Substitutions in a nanobody against a Bacillaceae acyl carrier protein

The starting design is a 123-residue nanobody, modelled against helices and adjoining loops of an acyl carrier protein from Bacillaceae.

Target sequence: MNKNIKQKIDEILQEVFEIESVDESLLSRESNATWDSLKHLEIIMAIEEEFDIRFSAIEVTEVMNASDLYKIVEKKLYM

Starting nanobody: QVQLVESGGGLVQAGGSLRLSCAASESLSSIKVMGWFRQAPGPEREFVATIYLKLGIIYYRNSVKGRFTISRDNAKNTVYLQMNNMKPEDTAVYYCAAKFTNDGVQPENYAYWGQGTQVTVSS

A model of the two together, with the target as the first chain:
């Protein structure tokens, strides 16, 4: 995984959730009630702006955790 | 419109080095992605190296990783491809390309292309 991609995404997540650090194993929709529909869209829009990319509707629904964000962004920039 | 001019191609012996340059007619700050592609007889253009100029993200084709290095000089609006430990299979026409979107490394996503420069690696 590209470290610059992870670092930029972690900074977004830290800002949105007002947390000091990102724990990939704990920061997910399943384990975090604060990751609601509004936060989800806020995260996606912030990432789209930072990387100047667009998530498809399918990709938006497939994101469940921080790791999914890293993978999708890497794929869109590489593929 | 962006114009791209490649230079630095030529004949090199196997194991040798060559440095390609791609001068852009506009500032690199206005371009989002630049990349190097190559085309040998028969197959389509293949991805070699890409730099996401604003993001600072770099990708290489696996077969050149560790041998080739993409870099830039913003003052000269130029992107470089340093090719070390060259092999006969690196023989191709090398193209510089540019685009204004962050949508992958595939050649069909690039809007602007240089004329190409021949690189020939003799054994």
């Amino acid at each position: 995984m590209n470290k610059n991609i992870k670092q930029k995404i972690d900074e977004i997540l830290q800002e949105v959730f007002e947390i000091e650090s990102v724990d990939e194993s704990l920061l997910s929709r399943e384990s975090n009630a604060t990751w609601d529909s509004l936060k989800h869209l806020e995260i996606i829009m912030a990432i789209e702006e930072e990387f100047d990319i667009r998530f498809s509707a399918i990709e938006v629904t497939e994101v469940m955790n921080a790791s999914d964000l890293y993978k999708i962004v890497e794929k869109k920039l590489y593929m | 419109q962006v114009q791209l001019v490649e230079s630095g191609g030529g004949l090199v012996q196997a194991g040798g080095s060559l440095r390609l340059s791609c001068a852009a007619s506009e500032s690199l700050s206005s371009i989002k992605v630049m990349g190097w592609f190559r085309q040998a007889p028969g197959p389509e253009r293949e991805f070699v190296a890409t730099i996401y100029l604003k993001l600072g993200i770099i990708y290489y084709r696996n077969s050149v990783k560790g041998r080739f290095t993409i870099s830039r000089d913003n003052a000269k609006n130029t992107v470089y491809l340093q090719m070390n430990n060259m092999k006969p299979e690196d023989t191709a026409v090398y193209y510089c390309a540019a685009k204004f979107t962050n949508d992958g490394v595939q050649p069909e996503n690039y809007a602007y292309w240089g004329q190409g420069t021949q690189v020939t690696v003799s054994s």

Numbering runs sequentially along each chain rather than following an antibody scheme. All structures here are predicted, and the effect of each substitution is judged by computation, not measured.

In the nanobody's CDR2, Tyr52 hydrogen-bonds to the backbone of target Leu77 and rests against that residue. Leu55 touches target Phe51 and Leu77, the Gly56 backbone bonds to target Asn4, and Ile57 meets target Ile5. Tyr59 lies against target Leu77 and Tyr78 and hydrogen-bonds to Glu74. In CDR3, Asn102, Gly104 and Val105 bond to the backbones of target Phe51, Lys76 and Tyr78, respectively. Lys32 in CDR1 forms a salt bridge with target Asp52. Each mutant is made from the best design so far and compared with it.

Q: Would Y52W be a step backward for this binder?

A: Yes, predicted binding worsens. Tyr52 both touches target Leu77 and bonds to its backbone. With tryptophan the nanobody cannot be placed reliably, so the new contacts are unknown, but the larger ring may fit this spot poorly. The starting design stays.

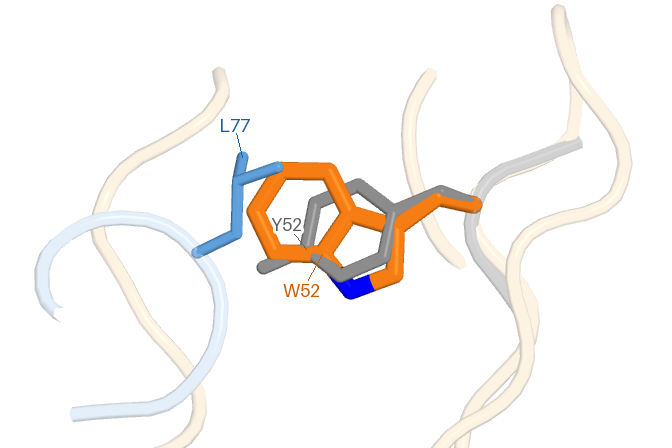
Y52W laid onto the earlier design's pose near target Leu77, with the old side chain gray, the new one orange and target residues blue. These views use one predicted model apiece and draw its polar contacts as dashes; only those that persist from model to model count as bonds in the text.

Q: Does G104Y weaken binding?

A: Yes, according to the prediction. Gly104 makes a backbone-to-backbone hydrogen bond with target Lys76, and the mutant has no dependable binding position. Such a close approach may leave no room for a ring, or may need glycine's flexibility. Glycine is kept.

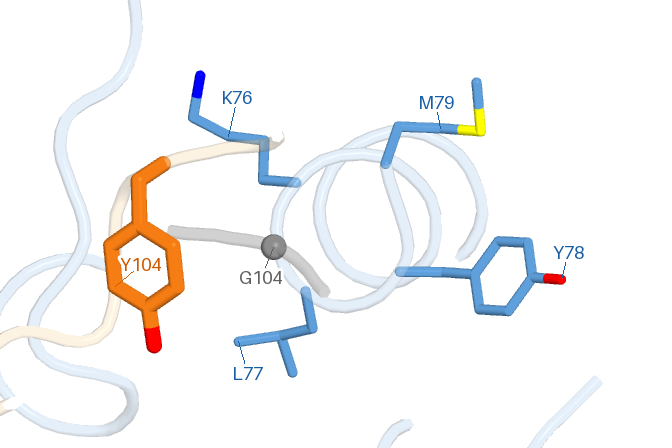
G104Y laid onto the earlier design's pose, with target Lys76, Leu77, Tyr78 and Met79.

Q: Does the Y52L mutant show enhanced affinity over the best design so far?

A: No, its predicted affinity is diminished, and its placement is uncertain. Leucine is hydrophobic but cannot supply tyrosine's hydrogen bond to the backbone of target Leu77. Together with Y52W, this suggests that the position needs tyrosine's particular shape and hydroxyl.

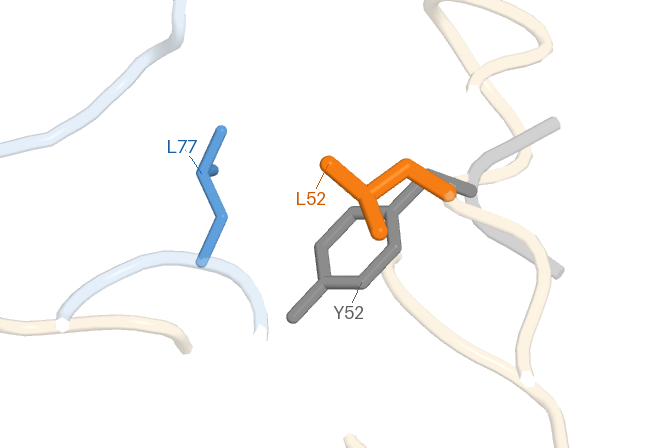
Y52L beside target Leu77.

Q: True or false: Y59L would cost the binder some of its binding to the target.

A: True, binding is predicted to fall. Tyr59 covers target Leu77 and Tyr78 and reaches Glu74, whereas the mutant yields no trustworthy arrangement. Leucine removes both ring and hydroxyl, so this mutant alone cannot show which matters. It is set aside.

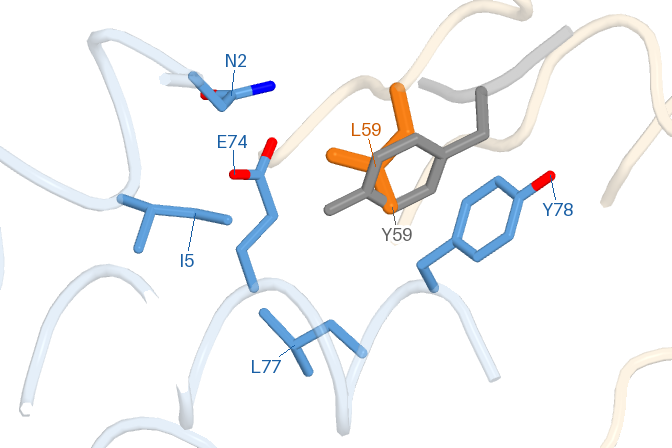
Y59L with target Glu74, Leu77 and Tyr78.

Q: Statement: F100I would impair recognition of the target. True?

A: True, predicted recognition is impaired, and the mutant's position on the target is unresolved. Phe100 in CDR3 has no lasting target contact, so contacts do not explain the loss. Its ring may support the loop's shape, and it is retained.

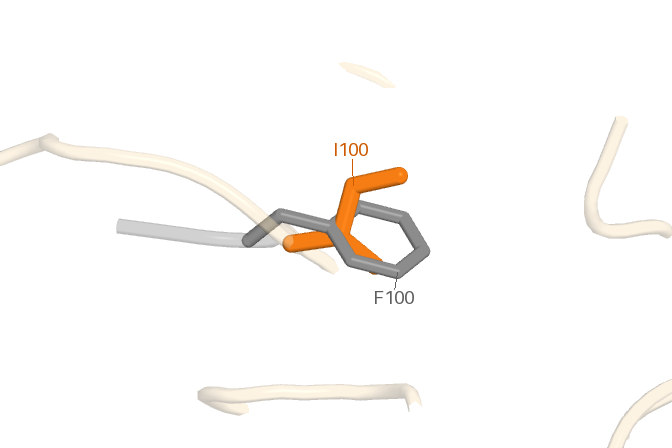
F100I laid onto the earlier design's pose, with no target residue close enough to be drawn.

Q: Would G56N be a step backward for this binder?

A: No, it is predicted to be a large step forward. Asn56 makes the same backbone hydrogen bond to target Asn4 that glycine did, so no new contact accounts for the gain. Asparagine tolerates many turn geometries while being less flexible than glycine, and may steady CDR2. G56N is carried forward.

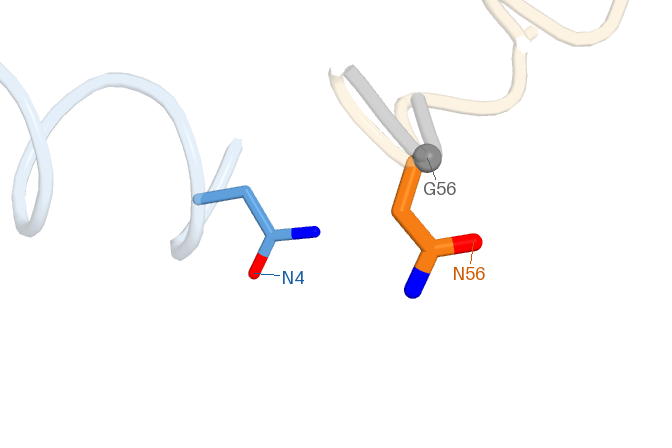
G56N beside target Asn4.

Q: Does Y59F weaken binding?

A: No, it strengthens predicted binding. The hydrogen bond to target Glu74 disappears, but the ring still lies against Glu74, Leu77 and Tyr78, and the backbone of binder Ile58 gains a bond to target Asn2. The ring appears to be the useful part, and the hydroxyl may not repay the cost of leaving water. The best design so far now carries G56N/Y59F.

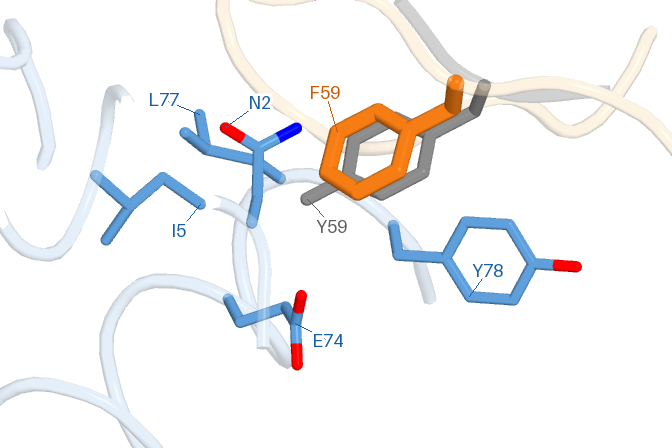
Y59F with target Asn2, Glu74, Leu77 and Tyr78.

Q: Does the V33A mutant show enhanced affinity over the best design so far?

A: Yes, its computed affinity is enhanced. Neither valine nor alanine at this CDR1 position touches the target consistently, so the effect is probably indirect. A smaller side chain might let the neighboring loops settle better. The best design so far becomes V33A/G56N/Y59F.

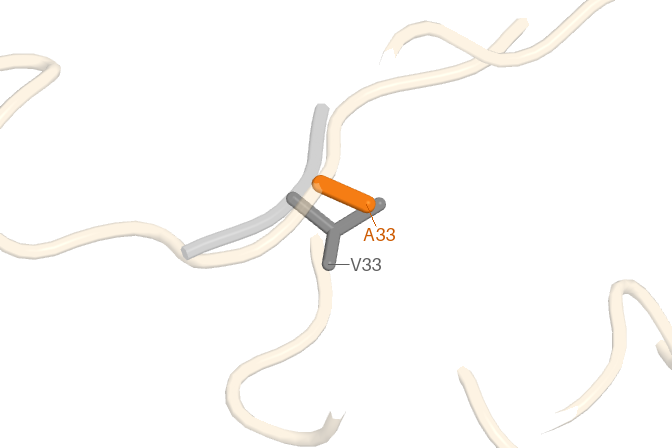
V33A, with no target residue close enough to be drawn.

Q: True or false: I57Y would cost the binder some of its binding to the target.

A: True, much of the predicted binding is lost. Ile57 now sits against target Ile5 and Phe51. Tyrosine keeps those contacts, adds Asn2, Asn4 and Leu77, and bonds to the Asn4 backbone, while binder Leu55 shifts from target Lys8 to Leu77. More contacts need not mean a better fit: the ring may crowd a site suited to isoleucine, which stays.

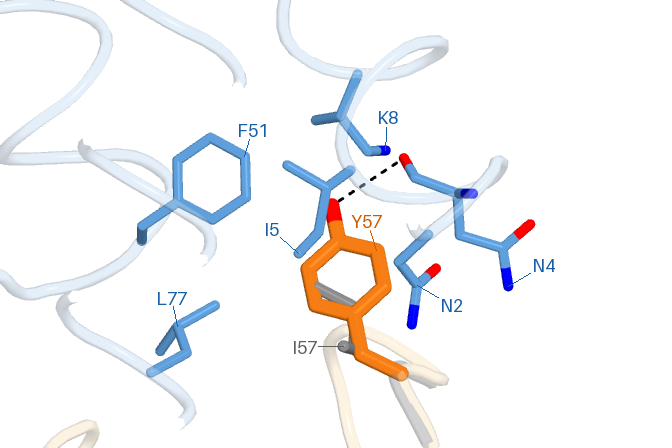
I57Y among target Asn2, Asn4, Ile5, Lys8, Phe51 and Leu77.

Q: Statement: F59Y would impair recognition of the target. True?

A: True, recognition is expected to suffer. The restored tyrosine touches target Glu74, Leu77 and Tyr78 just as phenylalanine does, but this time forms no hydrogen bond to Glu74. The result supports the idea that the hydroxyl is a burden here, and Phe59 remains.

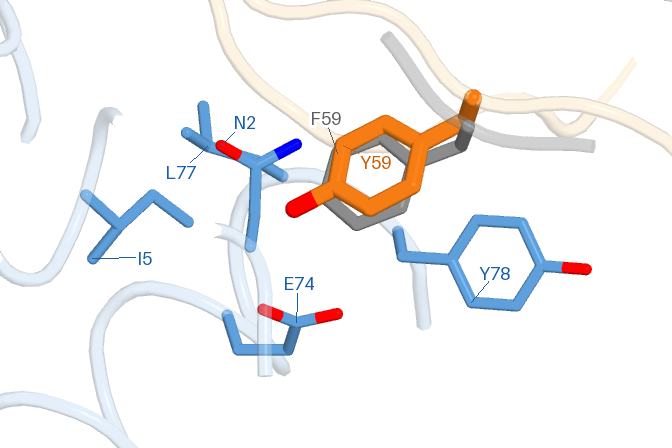
F59Y with target Glu74, Leu77 and Tyr78.

Q: Would N102V be a step backward for this binder?

A: No, in the prediction it is more like standing still. Asn102 bonds to the backbone of target Phe51 and touches Leu77. Valine gives up the bond but lies against Asp52, Ile53 and Leu77. Meanwhile, binder Lys54 gains a salt bridge with target Asp52 and bonds to the backbones of Glu49 and Glu50. Gains and losses seem to cancel, and Asn102 is kept.

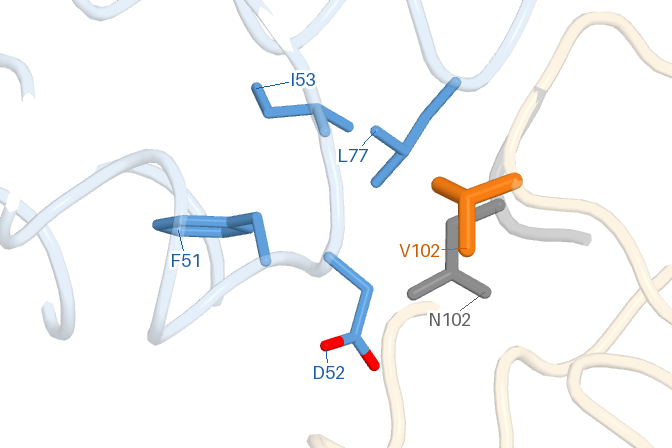
N102V with target Phe51, Asp52, Ile53 and Leu77.

Q: Does F59I weaken binding?

A: Yes, predicted binding drops sharply. Isoleucine touches target Leu77 and Tyr78 but no longer reaches Glu74. Binder Phe47 and Val105 both lose contact with target Tyr78, including Val105's backbone bond, although Leu55 picks up Leu77. The flat ring at 59 seems to help organize the packing around Tyr78, and it stays.

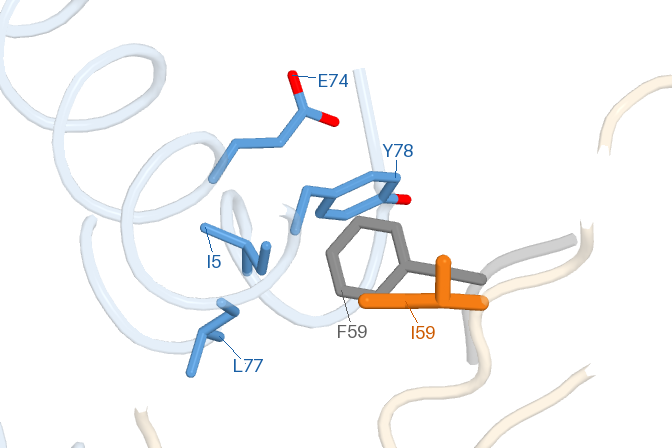
F59I with target Glu74, Leu77 and Tyr78.

Q: Does the I57Q mutant show enhanced affinity over the best design so far?

A: No, modelled affinity is diminished. Glutamine still touches target Ile5 and hydrogen-bonds to Asn2 and Asn4, but loses Phe51. Binder Asn56 and Ile58 lose their backbone bonds to target Asn4 and Asn2, while binder Leu55 bonds to Asn4 and trades Lys8 for Leu77. The polar side chain appears to rearrange CDR2 while giving up useful hydrophobic contact. Ile57 is retained.

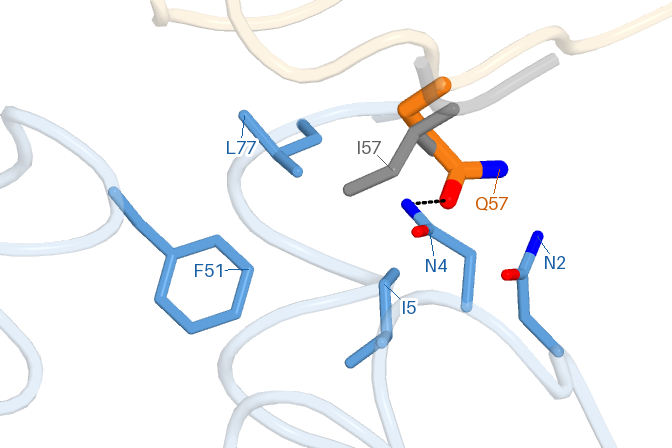
I57Q with target Asn2, Asn4, Ile5 and Phe51.

Q: True or false: N102M would cost the binder some of its binding to the target.

A: False; predicted binding is retained. Methionine loses the bond to the target Phe51 backbone and rests against Asp52 and Leu77. Binder Lys54 gains a bond to the backbone of target Glu50, which Leu55 now also touches. As with valine, other contacts seem able to replace the bond. With no clear gain, the substitution is not adopted.

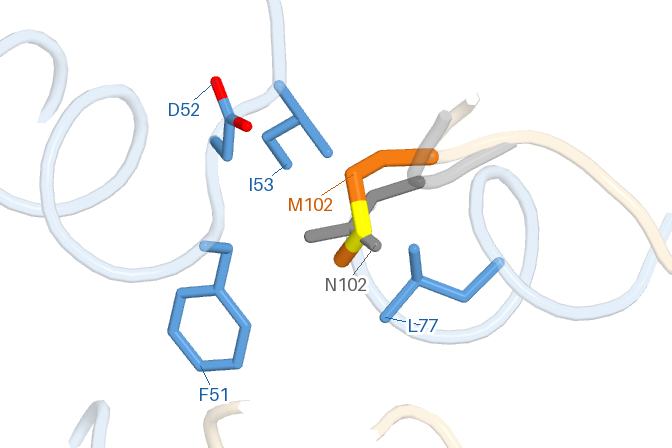
N102M with target Phe51, Asp52, Ile53 and Leu77.

Q: Statement: F59L would impair recognition of the target. True?

A: True, predicted recognition is severely impaired. Leucine keeps target Leu77 and Tyr78 but loses Glu74, and binder Phe47 parts from Tyr78. Binder Leu55 moves from target Lys8 to Leu77, and Gln106 touches target Met79, evidently without making up the loss. Hydrophobicity alone seems insufficient at 59, so phenylalanine stays.

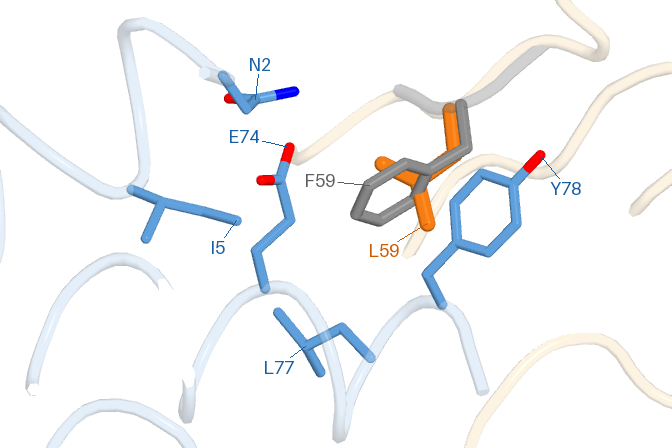
F59L with target Glu74, Leu77 and Tyr78.

Q: Would N56D be a step backward for this binder?

A: No, predicted binding is about level. Aspartate preserves the backbone bond to target Asn4. It resembles asparagine in size and turn preferences, which fits a role in shaping the loop with little dependence on charge. Asn56 is kept.

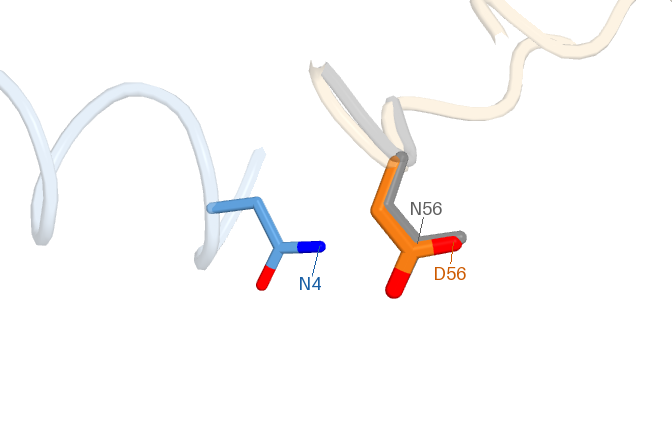
N56D beside target Asn4.

Q: Does Y52W weaken binding now that V33A/G56N/Y59F is in place?

A: Yes, the predicted loss is large. Tryptophan, like tyrosine, touches target Leu77 and bonds to its backbone, but CDR3 shifts. Binder Gly104 loses its bond to target Lys76, and Asn102 leaves Phe51 and Leu77 to bond to the Asp52 backbone. Binder Gln106 gains a bond to the target Tyr78 backbone. The bulkier ring probably displaces the neighboring loop, and Tyr52 remains.

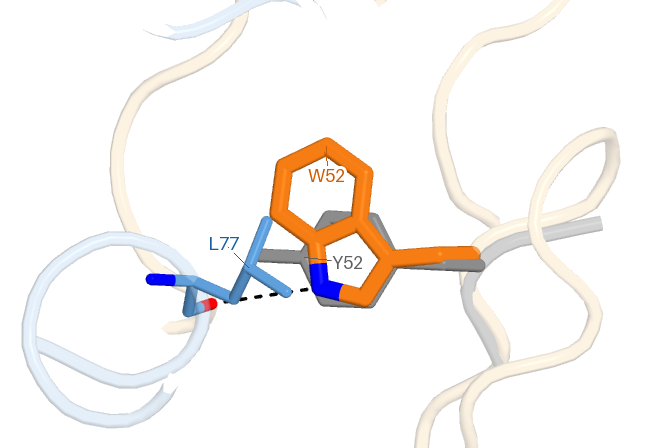
Y52W beside target Leu77.

Q: Does the G104L mutant show enhanced affinity over the best design so far?

A: No, predicted affinity is greatly diminished, and no reliable complex emerges. As with tyrosine, a bulky side chain probably hinders the close backbone pairing between Gly104 and target Lys76. Glycine stays.

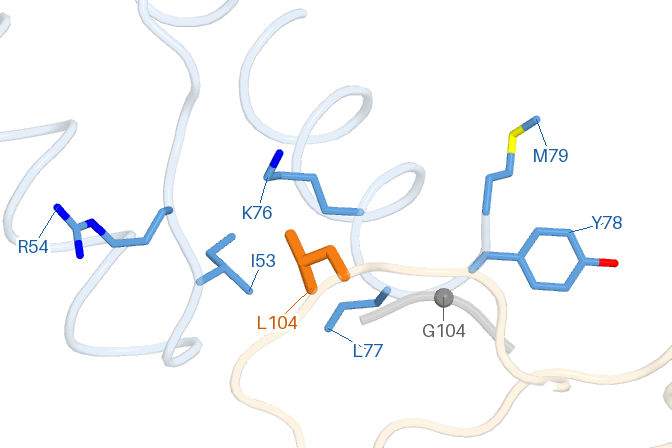
G104L laid onto the earlier design's pose, with target Ile53, Arg54, Lys76, Leu77, Tyr78 and Met79.

The best design overall is V33A/G56N/Y59F. It is predicted to bind far better than the start, and its interface is modelled with confidence.

Final nanobody: QVQLVESGGGLVQAGGSLRLSCAASESLSSIKAMGWFRQAPGPEREFVATIYLKLNIIFYRNSVKGRFTISRDNAKNTVYLQMNNMKPEDTAVYYCAAKFTNDGVQPENYAYWGQGTQVTVSS

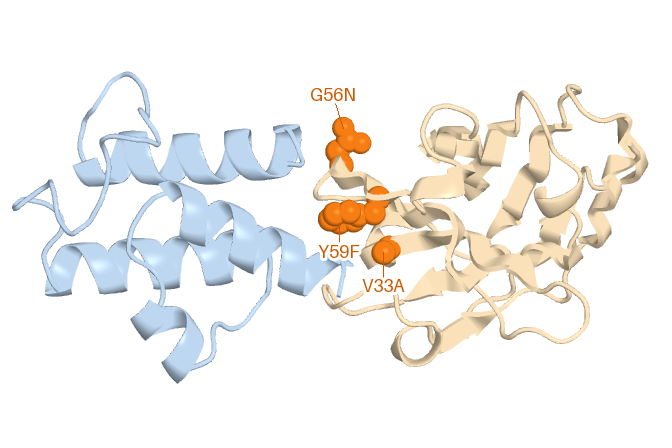
The final complex, with the target pale blue, the binder pale orange and the side chains changed by V33A/G56N/Y59F as orange spheres.

The predictions favor a binder that closely covers target Leu77 and Tyr78 and the neighboring Ile5 and Phe51. On the binder, that means tyrosine at 52 to bond to the Leu77 backbone, phenylalanine at 59 across Glu74, Leu77 and Tyr78, and a compact hydrophobic isoleucine at 57 against Ile5 and Phe51. Binder Phe47, Leu55 and Val105 extend this packing, and Lys32 pairs with target Asp52.

Backbone hydrogen bonds frame the patch, from binder positions 56 and 58 to target Asn4 and Asn2, and from 104 and 105 to target Lys76 and Tyr78. Here the predictions favor glycine at 104 and asparagine or aspartate at 56, while 102 accepts asparagine, valine or methionine. Away from the target, they favor alanine over valine at 33 and phenylalanine over isoleucine at 100. They disfavor tryptophan or leucine at 52, tyrosine or glutamine at 57, a hydroxyl or a branched aliphatic side chain at 59, and bulk at 104, even where a substitution adds contacts.